Fitting a minibinder to a Gp37 family protein

How do you cover a patch of protein where greasy and polar groups sit side by side? Our site, on a Gp37 family protein from Stappiaceae, spreads aromatic rings, prolines, hydroxyls and acids across several strands and a neighboring loop region. Burying nonpolar surface usually pays, but any polar group stripped of its water needs a new partner.

The target sequence, which may be one domain of the protein, is: MSVIQSIETQLIARLKRCLPSKFYVAGFPGNPEAFDPAKMRAAALVHYSGARYGEGNGMDLARQSRELRFTIVLYLGDLNGGAAAYPILDTMRQWLQNTALEGATPLKMMSERLTDQAAGQWEWQVDVSCVVASVAAEQSPARPRIPLTRFQEEG

The starting design, an 86-residue minibinder, is: GKKYIPKKYAELGSLLNLSLIEYDPDNPKKKPKKVGFVILPPREEKEEIRKQFEELIEKAKKGEIKSLKDLKIKVKNGILKRSVSN

Predicted starting complex, target first:
Amino acid sequence: MSVIQSIETQLIARLKRCLPSKFYVAGFPGNPEAFDPAKMRAAALVHYSGARYGEGNGMDLARQSRELRFTIVLYLGDLNGGAAAYPILDTMRQWLQNTALEGATPLKMMSERLTDQAAGQWEWQVDVSCVVASVAAEQSPARPRIPLTRFQEEG
Amino acid sequence: GKKYIPKKYAELGSLLNLSLIEYDPDNPKKKPKKVGFVILPPREEKEEIRKQFEELIEKAKKGEIKSLKDLKIKVKNGILKRSVSN
């Protein structure tokens, strides 16, 4: 199982524990048929949205930090007014902030924003990140050396 | 060659979903594949993506889509997921 998939699965499991039981919590739809707006009046969809790599250790790039970013798309369709989302967002922050997942640094809360609104329906996007190690498959000596005897034979 | 039939277009907030069925009329024993896009575009790109989906639907109806490479959506800043499954 990839580290991305492992972290995504753990994040989904954590969200299922903290959100009300009526919420549909899953990864981003891999099956278009599971995408039913009528059934997603309360939903949290988790999507891996990219990574940023660090500079390495200054000696080589055999090891780099890898900051994985996940976007949680939150759909709220049965709330009276937009402010009713605020306790849900606060609960998500409380359960996710600094949470230790297996294989990564604790979760960092990156941002939250309202990204769509229609009559009686609100969409929020919450970004979180964590860091894993990225290790090169090739770990042989870093730089080739130019043999001095070859230069001297041209003389 | 392979044919592409539009199956479903749906929206949920910022998420746009287009699905089609890919089948091979020359090999009817082979199960059709589901192909599609799930896109989370920024608000300002959503209408452009809708237009691109409508264009793909019309091309599929006219038999102008020959392969998966003809199923293209241009997204500048959004999250794009294309899937193929049975």
């Amino acid at each position: 199982m990839s580290v991305i998939q492992s972290i995504e699965t753990q994040l989904i499991a954590r969200l299922k524990r903290c959100l009300p039981s009526k919420f549909y919590v899953a990864g981003f739809p891999g099956n278009p048929e599971a995408f039913d707006p009528a059934k997603m009046r309360a939903a949290a969809l988790v999507h891996y949205s990219g990574a940023r790599y660090g500079e390495g250790n200054g000696m080589d790039l055999a090891r780099q930090s890898r900051e994985l970013r996940f976007t949680i798309v939150l759909y709220l369709g049965d709330l009276n007014g937009g402010a009713a989302a605020y306790p849900i967002l606060d609960t998500m922050r409380q359960w996710l902030q600094n949470t230790a997942l297996e294989g990564a640094t604790p979760l960092k809360m990156m941002s939250e924003r309202l990204t769509d609104q229609a009559a009686g329906q609100w969409e929020w996007q919450v970004d979180v990140s964590c860091v894993v190690a990225s290790v090169a498959a090739e770990q042989s000596p870093a730089r080739p050396r130019i043999p001095l005897t070859r230069f001297q034979e041209e003389g | 060659g392979k044919k592409y039939i539009p199956k479903k277009y749906a929206e949920l907030g910022s998420l746009l979903n287009l699905s089609l069925i890919e089948y091979d009329p020359d090999n009817p024993k082979k199960k059709p594949k589901k192909v599609g896009f799930v896109i989370l575009p920024p608000r300002e790109e959503k209408e452009e993506i809708r237009k691109q989906f409508e264009e793909l639907i019309e091309k599929a109806k006219k038999g102008e889509i020959k392969s998966l490479k003809d199923l293209k959506i241009k997204v500048k800043n959004g999250i794009l997921k294309r899937s193929v499954s049975n």

All structures and outcomes here are computed rather than measured, so real binding may differ. Each variant is built on the best design so far, the current lead, and compared with it. Mutations are always in the binder. The first lead is the starting design, which cannot be placed on the target with confidence.

Is predicted binding lower or higher after G36V? Lower. Valine adds a branched, nonpolar side chain to the binder's third strand, but neither version settles into a reliable position on the target, so there are no contacts to explain the drop.

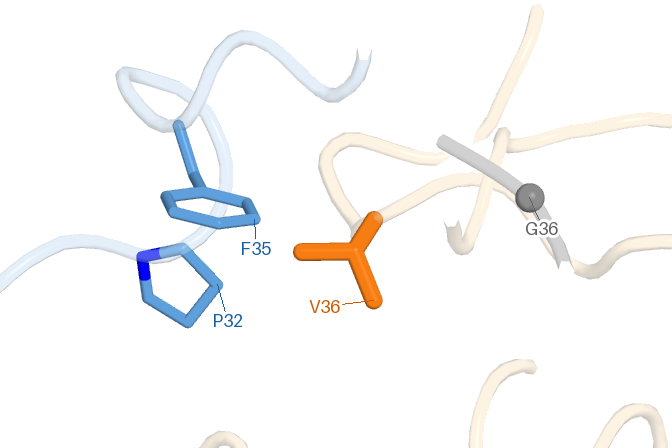
G36V near target P32 and F35, with the old binder laid onto the new pose, the old side chain in gray, the new one in orange and target residues in blue. In every panel, a dashed line is a polar contact in that particular model; the text follows the consensus of the predictions, so the two can differ.

Does K7F/E11D/K34S compromise recognition of the target? Yes, predicted recognition suffers. The first strand gains an aromatic ring and a shorter acid, while the third trades a lysine for a small hydroxyl. The placement remains uncertain and no single mutation can be blamed. The starting design stays in the lead.

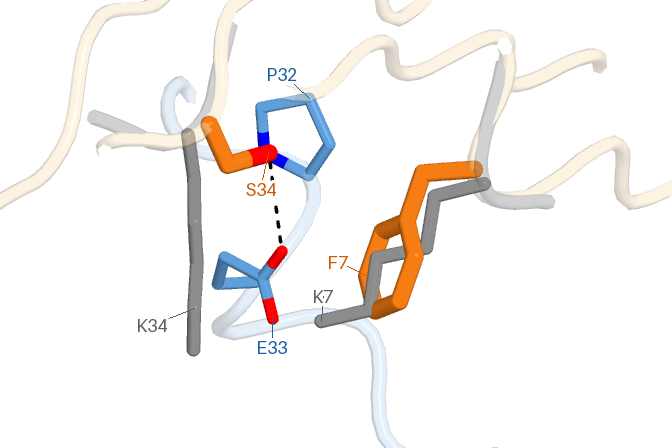
K34S and K7F near target P32 and E33, with the old binder laid onto the new pose.

True or false: N17F/K34N/G36V would boost affinity for the target. True, predicted affinity rises sharply, and the binder now has a well-defined position. Its F17, on the second strand, lies against target P29, P32 and F35. On the third strand, N34 meets target P32 and V36 rests against target G30 and N31.

Aromatic rings pair well with prolines and with each other, making F17 a plausible anchor. Still, the credit belongs to the set, especially since G36V hurts when made alone. All three mutations carry forward in the new lead.

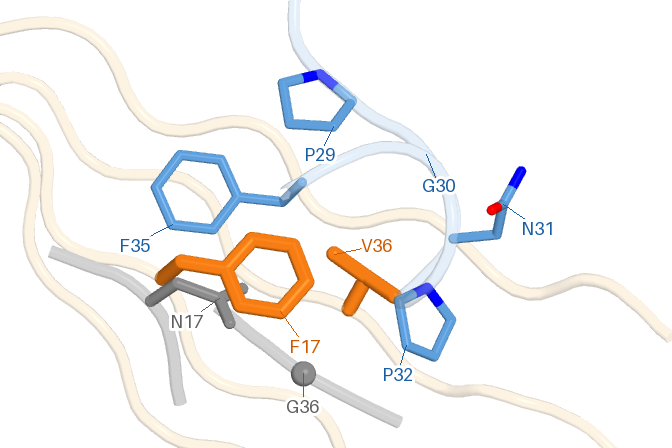
N17F and G36V beside target P29, G30, N31, P32 and F35.

Does V38A raise, lower or preserve binding? It lowers predicted binding by a wide margin. Binder V38, on the third strand, reaches target F28 and P29, whereas alanine reaches only F28. Binder K8 and S14 also lose their hydrogen bonds to the backbone of target P32 and T115, respectively, and binder I79 leaves target T71. The valine's bulk probably helps seat the wider interface.

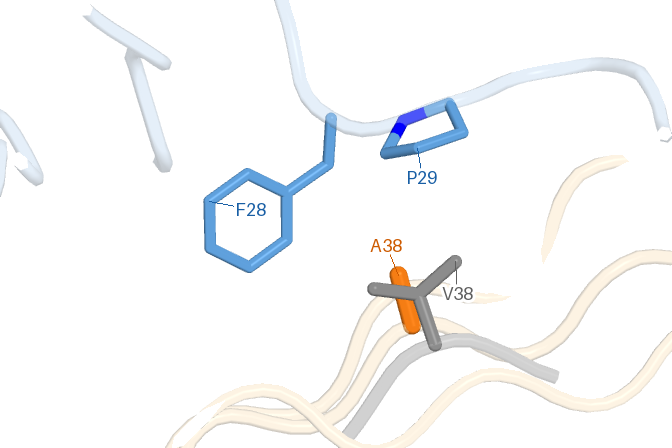
V38A beside target F28 and P29.

I need a binder at least as good as the current lead. Does L80Q clear that bar? Yes, it roughly matches the lead in the prediction. This fourth-strand leucine has no consistent contact with the target, and glutamine only grazes target H47, which may be why a polar group is tolerated. With no clear gain, the mutation is not kept.

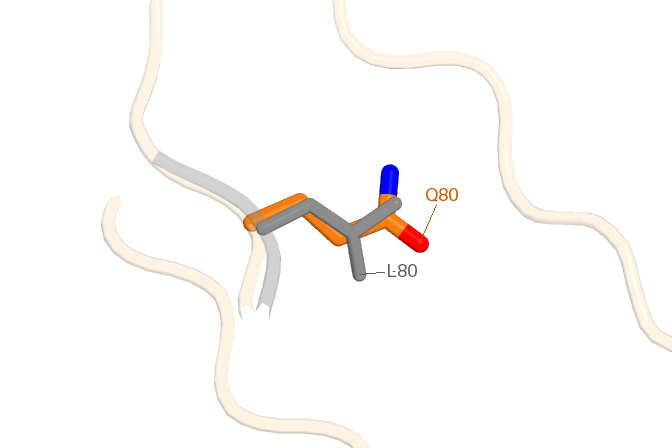
L80Q, with no target residue close enough to be drawn.

Is binding lower or higher after G13K/S14Y/I79S? Much lower, by prediction. In the lead, the binder's loop residue G13 brushes target Y75, D116 and E123, while S14 hydrogen bonds to target E123 and the T115 backbone. Binder I79, on the fourth strand, sits against target H47, S49 and T71. The variant has no dependable placement. Crowding the loop, removing the isoleucine's nonpolar surface, or both could be responsible.

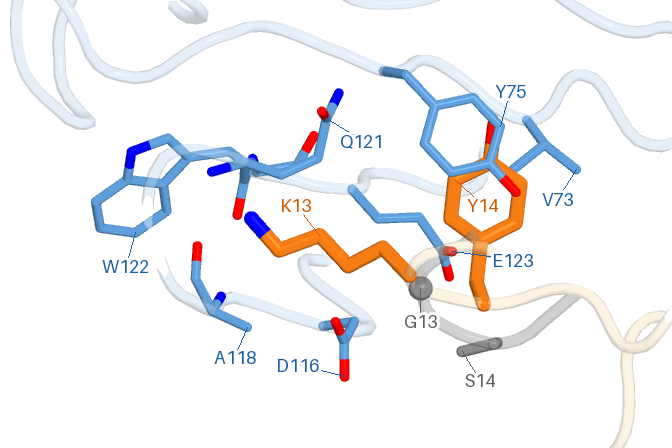
S14Y and G13K laid onto the earlier design's pose, near target residues including Y75, D116 and E123.

Does F17W compromise recognition? Yes, predicted recognition is badly compromised. Tryptophan still touches target P32 and F35 but misses P29. Binder K8 loses its hydrogen bonds to the backbone of target P32 and F35, and binder S14 loses its bond to target T115. The larger ring system seems to nudge the binder out of alignment.

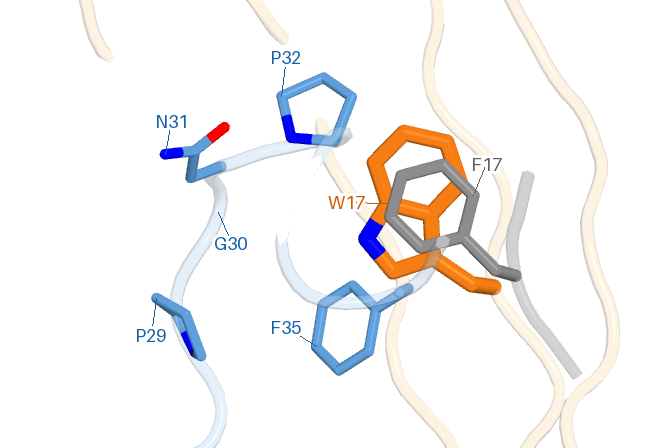
F17W beside target P29, G30, N31, P32 and F35.

True or false: L15R would boost affinity. False; predicted affinity falls steeply. Binder L15, on the second strand, lies against target F35. Arginine touches target F28, F35 and Y75 and even hydrogen bonds to Y75. But binder K7 leaves target P32, and binder K8 loses its bonds to the backbone of target P32 and F35. Fitting a long, charged side chain among aromatic rings probably costs more than the new contacts return.

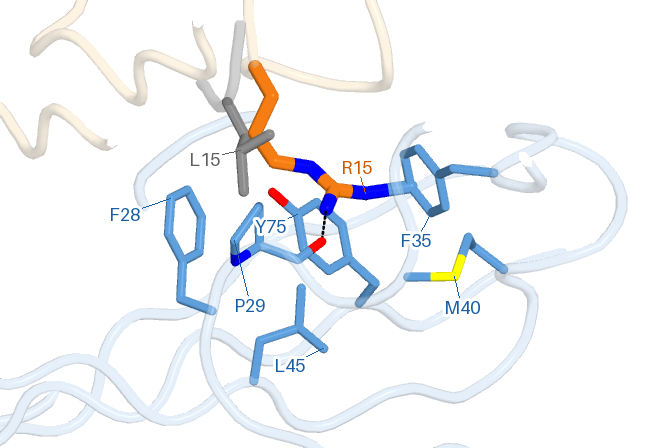
L15R among target F28, P29, F35, M40, L45 and Y75.

Does L15K/F17I/S83Q raise, lower or preserve binding? It greatly lowers predicted binding, and the binder's position becomes uncertain. Lysine puts a charge where leucine met target F35, and isoleucine removes the ring that met target P29, P32 and F35. On the fourth strand, glutamine lengthens a side chain that sat against target G30. Any of these could contribute.

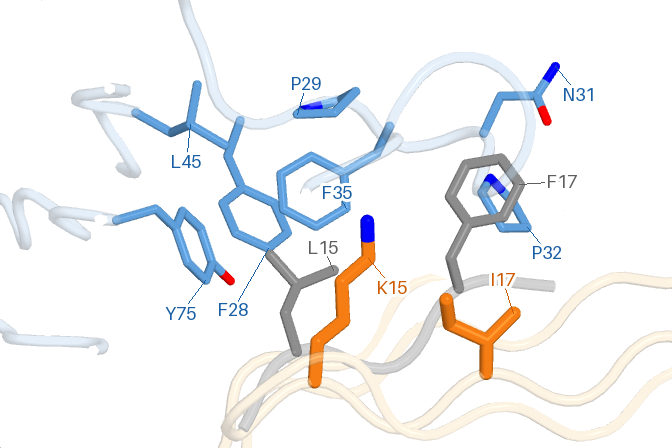
L15K and F17I near target residues including F28, P29, P32, F35 and Y75.

Is the G1M variant at least as good as the current lead? Yes, its predicted binding is about level. Neither glycine nor methionine at the binder's N-terminus makes lasting contact with the target. Binder K8 picks up some packing against target P32, with no clear benefit, and the lead stays as it is.

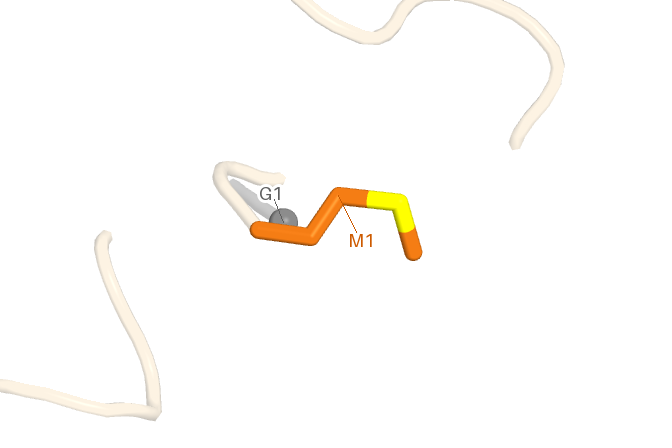
G1M, with no target residue near enough to be drawn.

Is predicted binding lower or higher after A10D/K81R/S83V? Far lower, with no reliable docking arrangement. In the lead, first-strand A10 touches target F35. On the fourth strand, K81 lies along target H47 and hydrogen bonds to the backbone of target F28, while S83 meets target G30. An acid pressed against the F35 ring is a reasonable suspect, though the two bulkier replacements may also fit poorly.

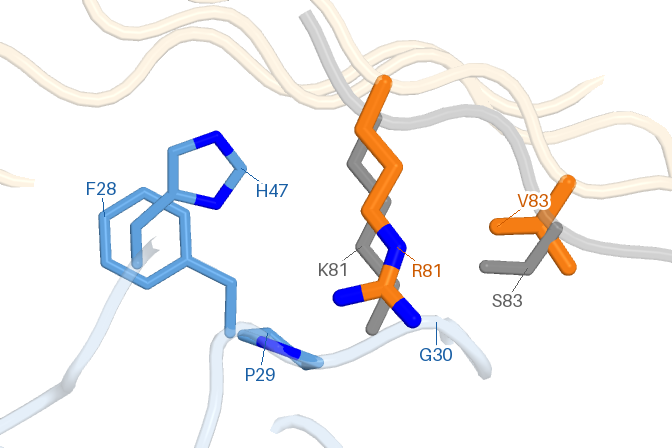
K81R and S83V beside target F28, P29, G30 and H47.

Does L15Y compromise recognition? Yes, severely, according to the prediction. With tyrosine in place of the leucine that meets target F35, the binder can no longer be placed with confidence. Tyrosine is uncharged, so charge cannot be the whole story at this position. Taken with arginine and lysine, it suggests that the space suits a compact, nonpolar side chain.

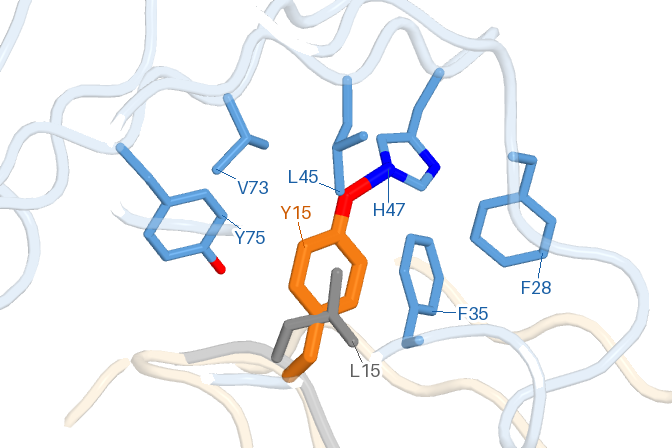
L15Y among target F28, F35, L45, H47, V73 and Y75.

True or false: I79T would boost affinity. False; modelled affinity drops a long way. Isoleucine nestles against target H47, S49 and T71, while threonine only skims H47, Y48, S49 and G50. Binder L40 gains contact with target H47 as binder K81 loses it, and the bond from binder S14 to target T115 disappears. Threonine keeps the branching but is smaller and more polar, so nonpolar bulk appears to matter here.

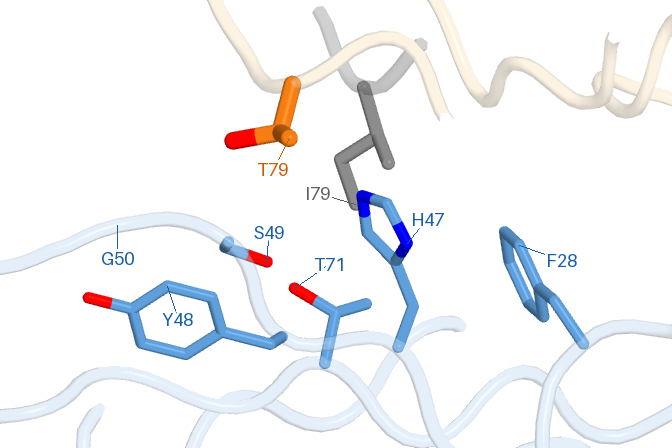
I79T near target F28, H47, Y48, S49, G50 and T71.

Does K81W raise, lower or preserve binding? It lowers predicted binding. Tryptophan spreads over target F28, P29, G30 and H47 but gives up lysine's hydrogen bond to the F28 backbone. Binder N34 also leaves target P32, and binder S83 leaves target G30. The broader packing apparently does not repay those losses.

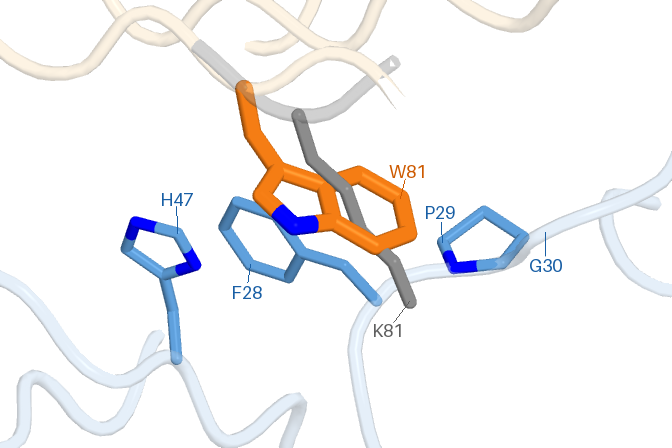
K81W beside target F28, P29, G30 and H47.

If the bar is matching the current lead, does F17Y clear it? No, it is predicted to fall far short. Like tryptophan, tyrosine keeps target P32 and F35 but misses P29. Binder V36 shifts from target N31 to P32, binder K8 loses its hydrogen bond to target P32, and binder I79 leaves target T71. Even one added hydroxyl seems more than this spot comfortably holds.

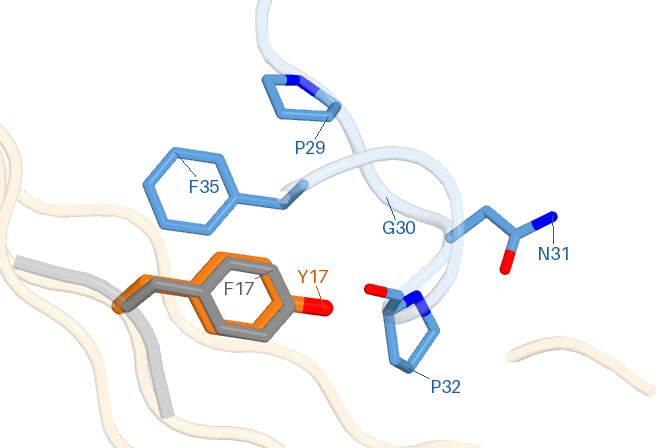
F17Y beside target P29, G30, N31, P32 and F35.

Is predicted binding lower or higher after F53M? Higher, and this variant becomes the lead. Position 53 sits in the binder's helix, where neither side chain makes consistent contact with the target. The changes cluster around target P32, which gains contact with binder V36 but loses binder K7, F17 and the hydrogen bond from K8. These contacts do not explain the gain, though a change in the binder's internal packing might.

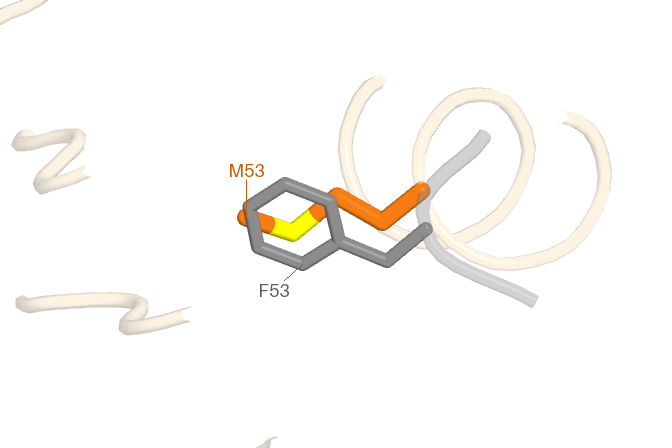
F53M, with no target residue close enough to be drawn.

The best design overall carries N17F/K34N/G36V/F53M. It has a confidently modelled interface and is predicted to bind far better than the start. Its sequence is: GKKYIPKKYAELGSLLFLSLIEYDPDNPKKKPKNVVFVILPPREEKEEIRKQMEELIEKAKKGEIKSLKDLKIKVKNGILKRSVSN

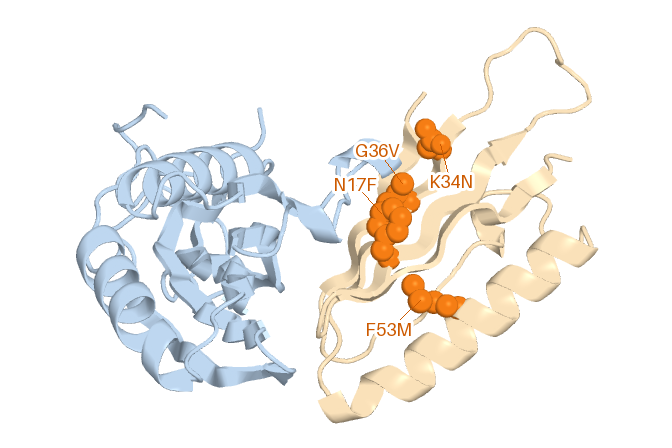
The whole final complex, with the target in pale blue, the binder in pale orange and side chains that differ from the start as orange spheres.

So what does this target want? The predictions favor a sheet of well-fitted nonpolar side chains over its aromatic rings. Binder A10, L12, L15 and F17 gather around target F35, while binder L15, V38, L40 and I79 cover target F28, with I79 also reaching H47, S49 and T71. Binder N34, V36 and S83 line the target stretch from G30 to P32. Single mutations give the firmest support for leucine at 15, phenylalanine at 17, valine at 38 and isoleucine at 79.

Around that packing, the favored design keeps hydrogen bonds from the binder's L12 backbone to target Y75, from S14 to target T115 and E123, and from K81 to the backbone of target F28. Away from the interface, methionine is preferred to phenylalanine at binder position 53. The predictions argue against charged or bulky polar residues at 15, larger rings at 17, smaller side chains at 38 or 79, and trading the lysine at 81 for a broad aromatic ring.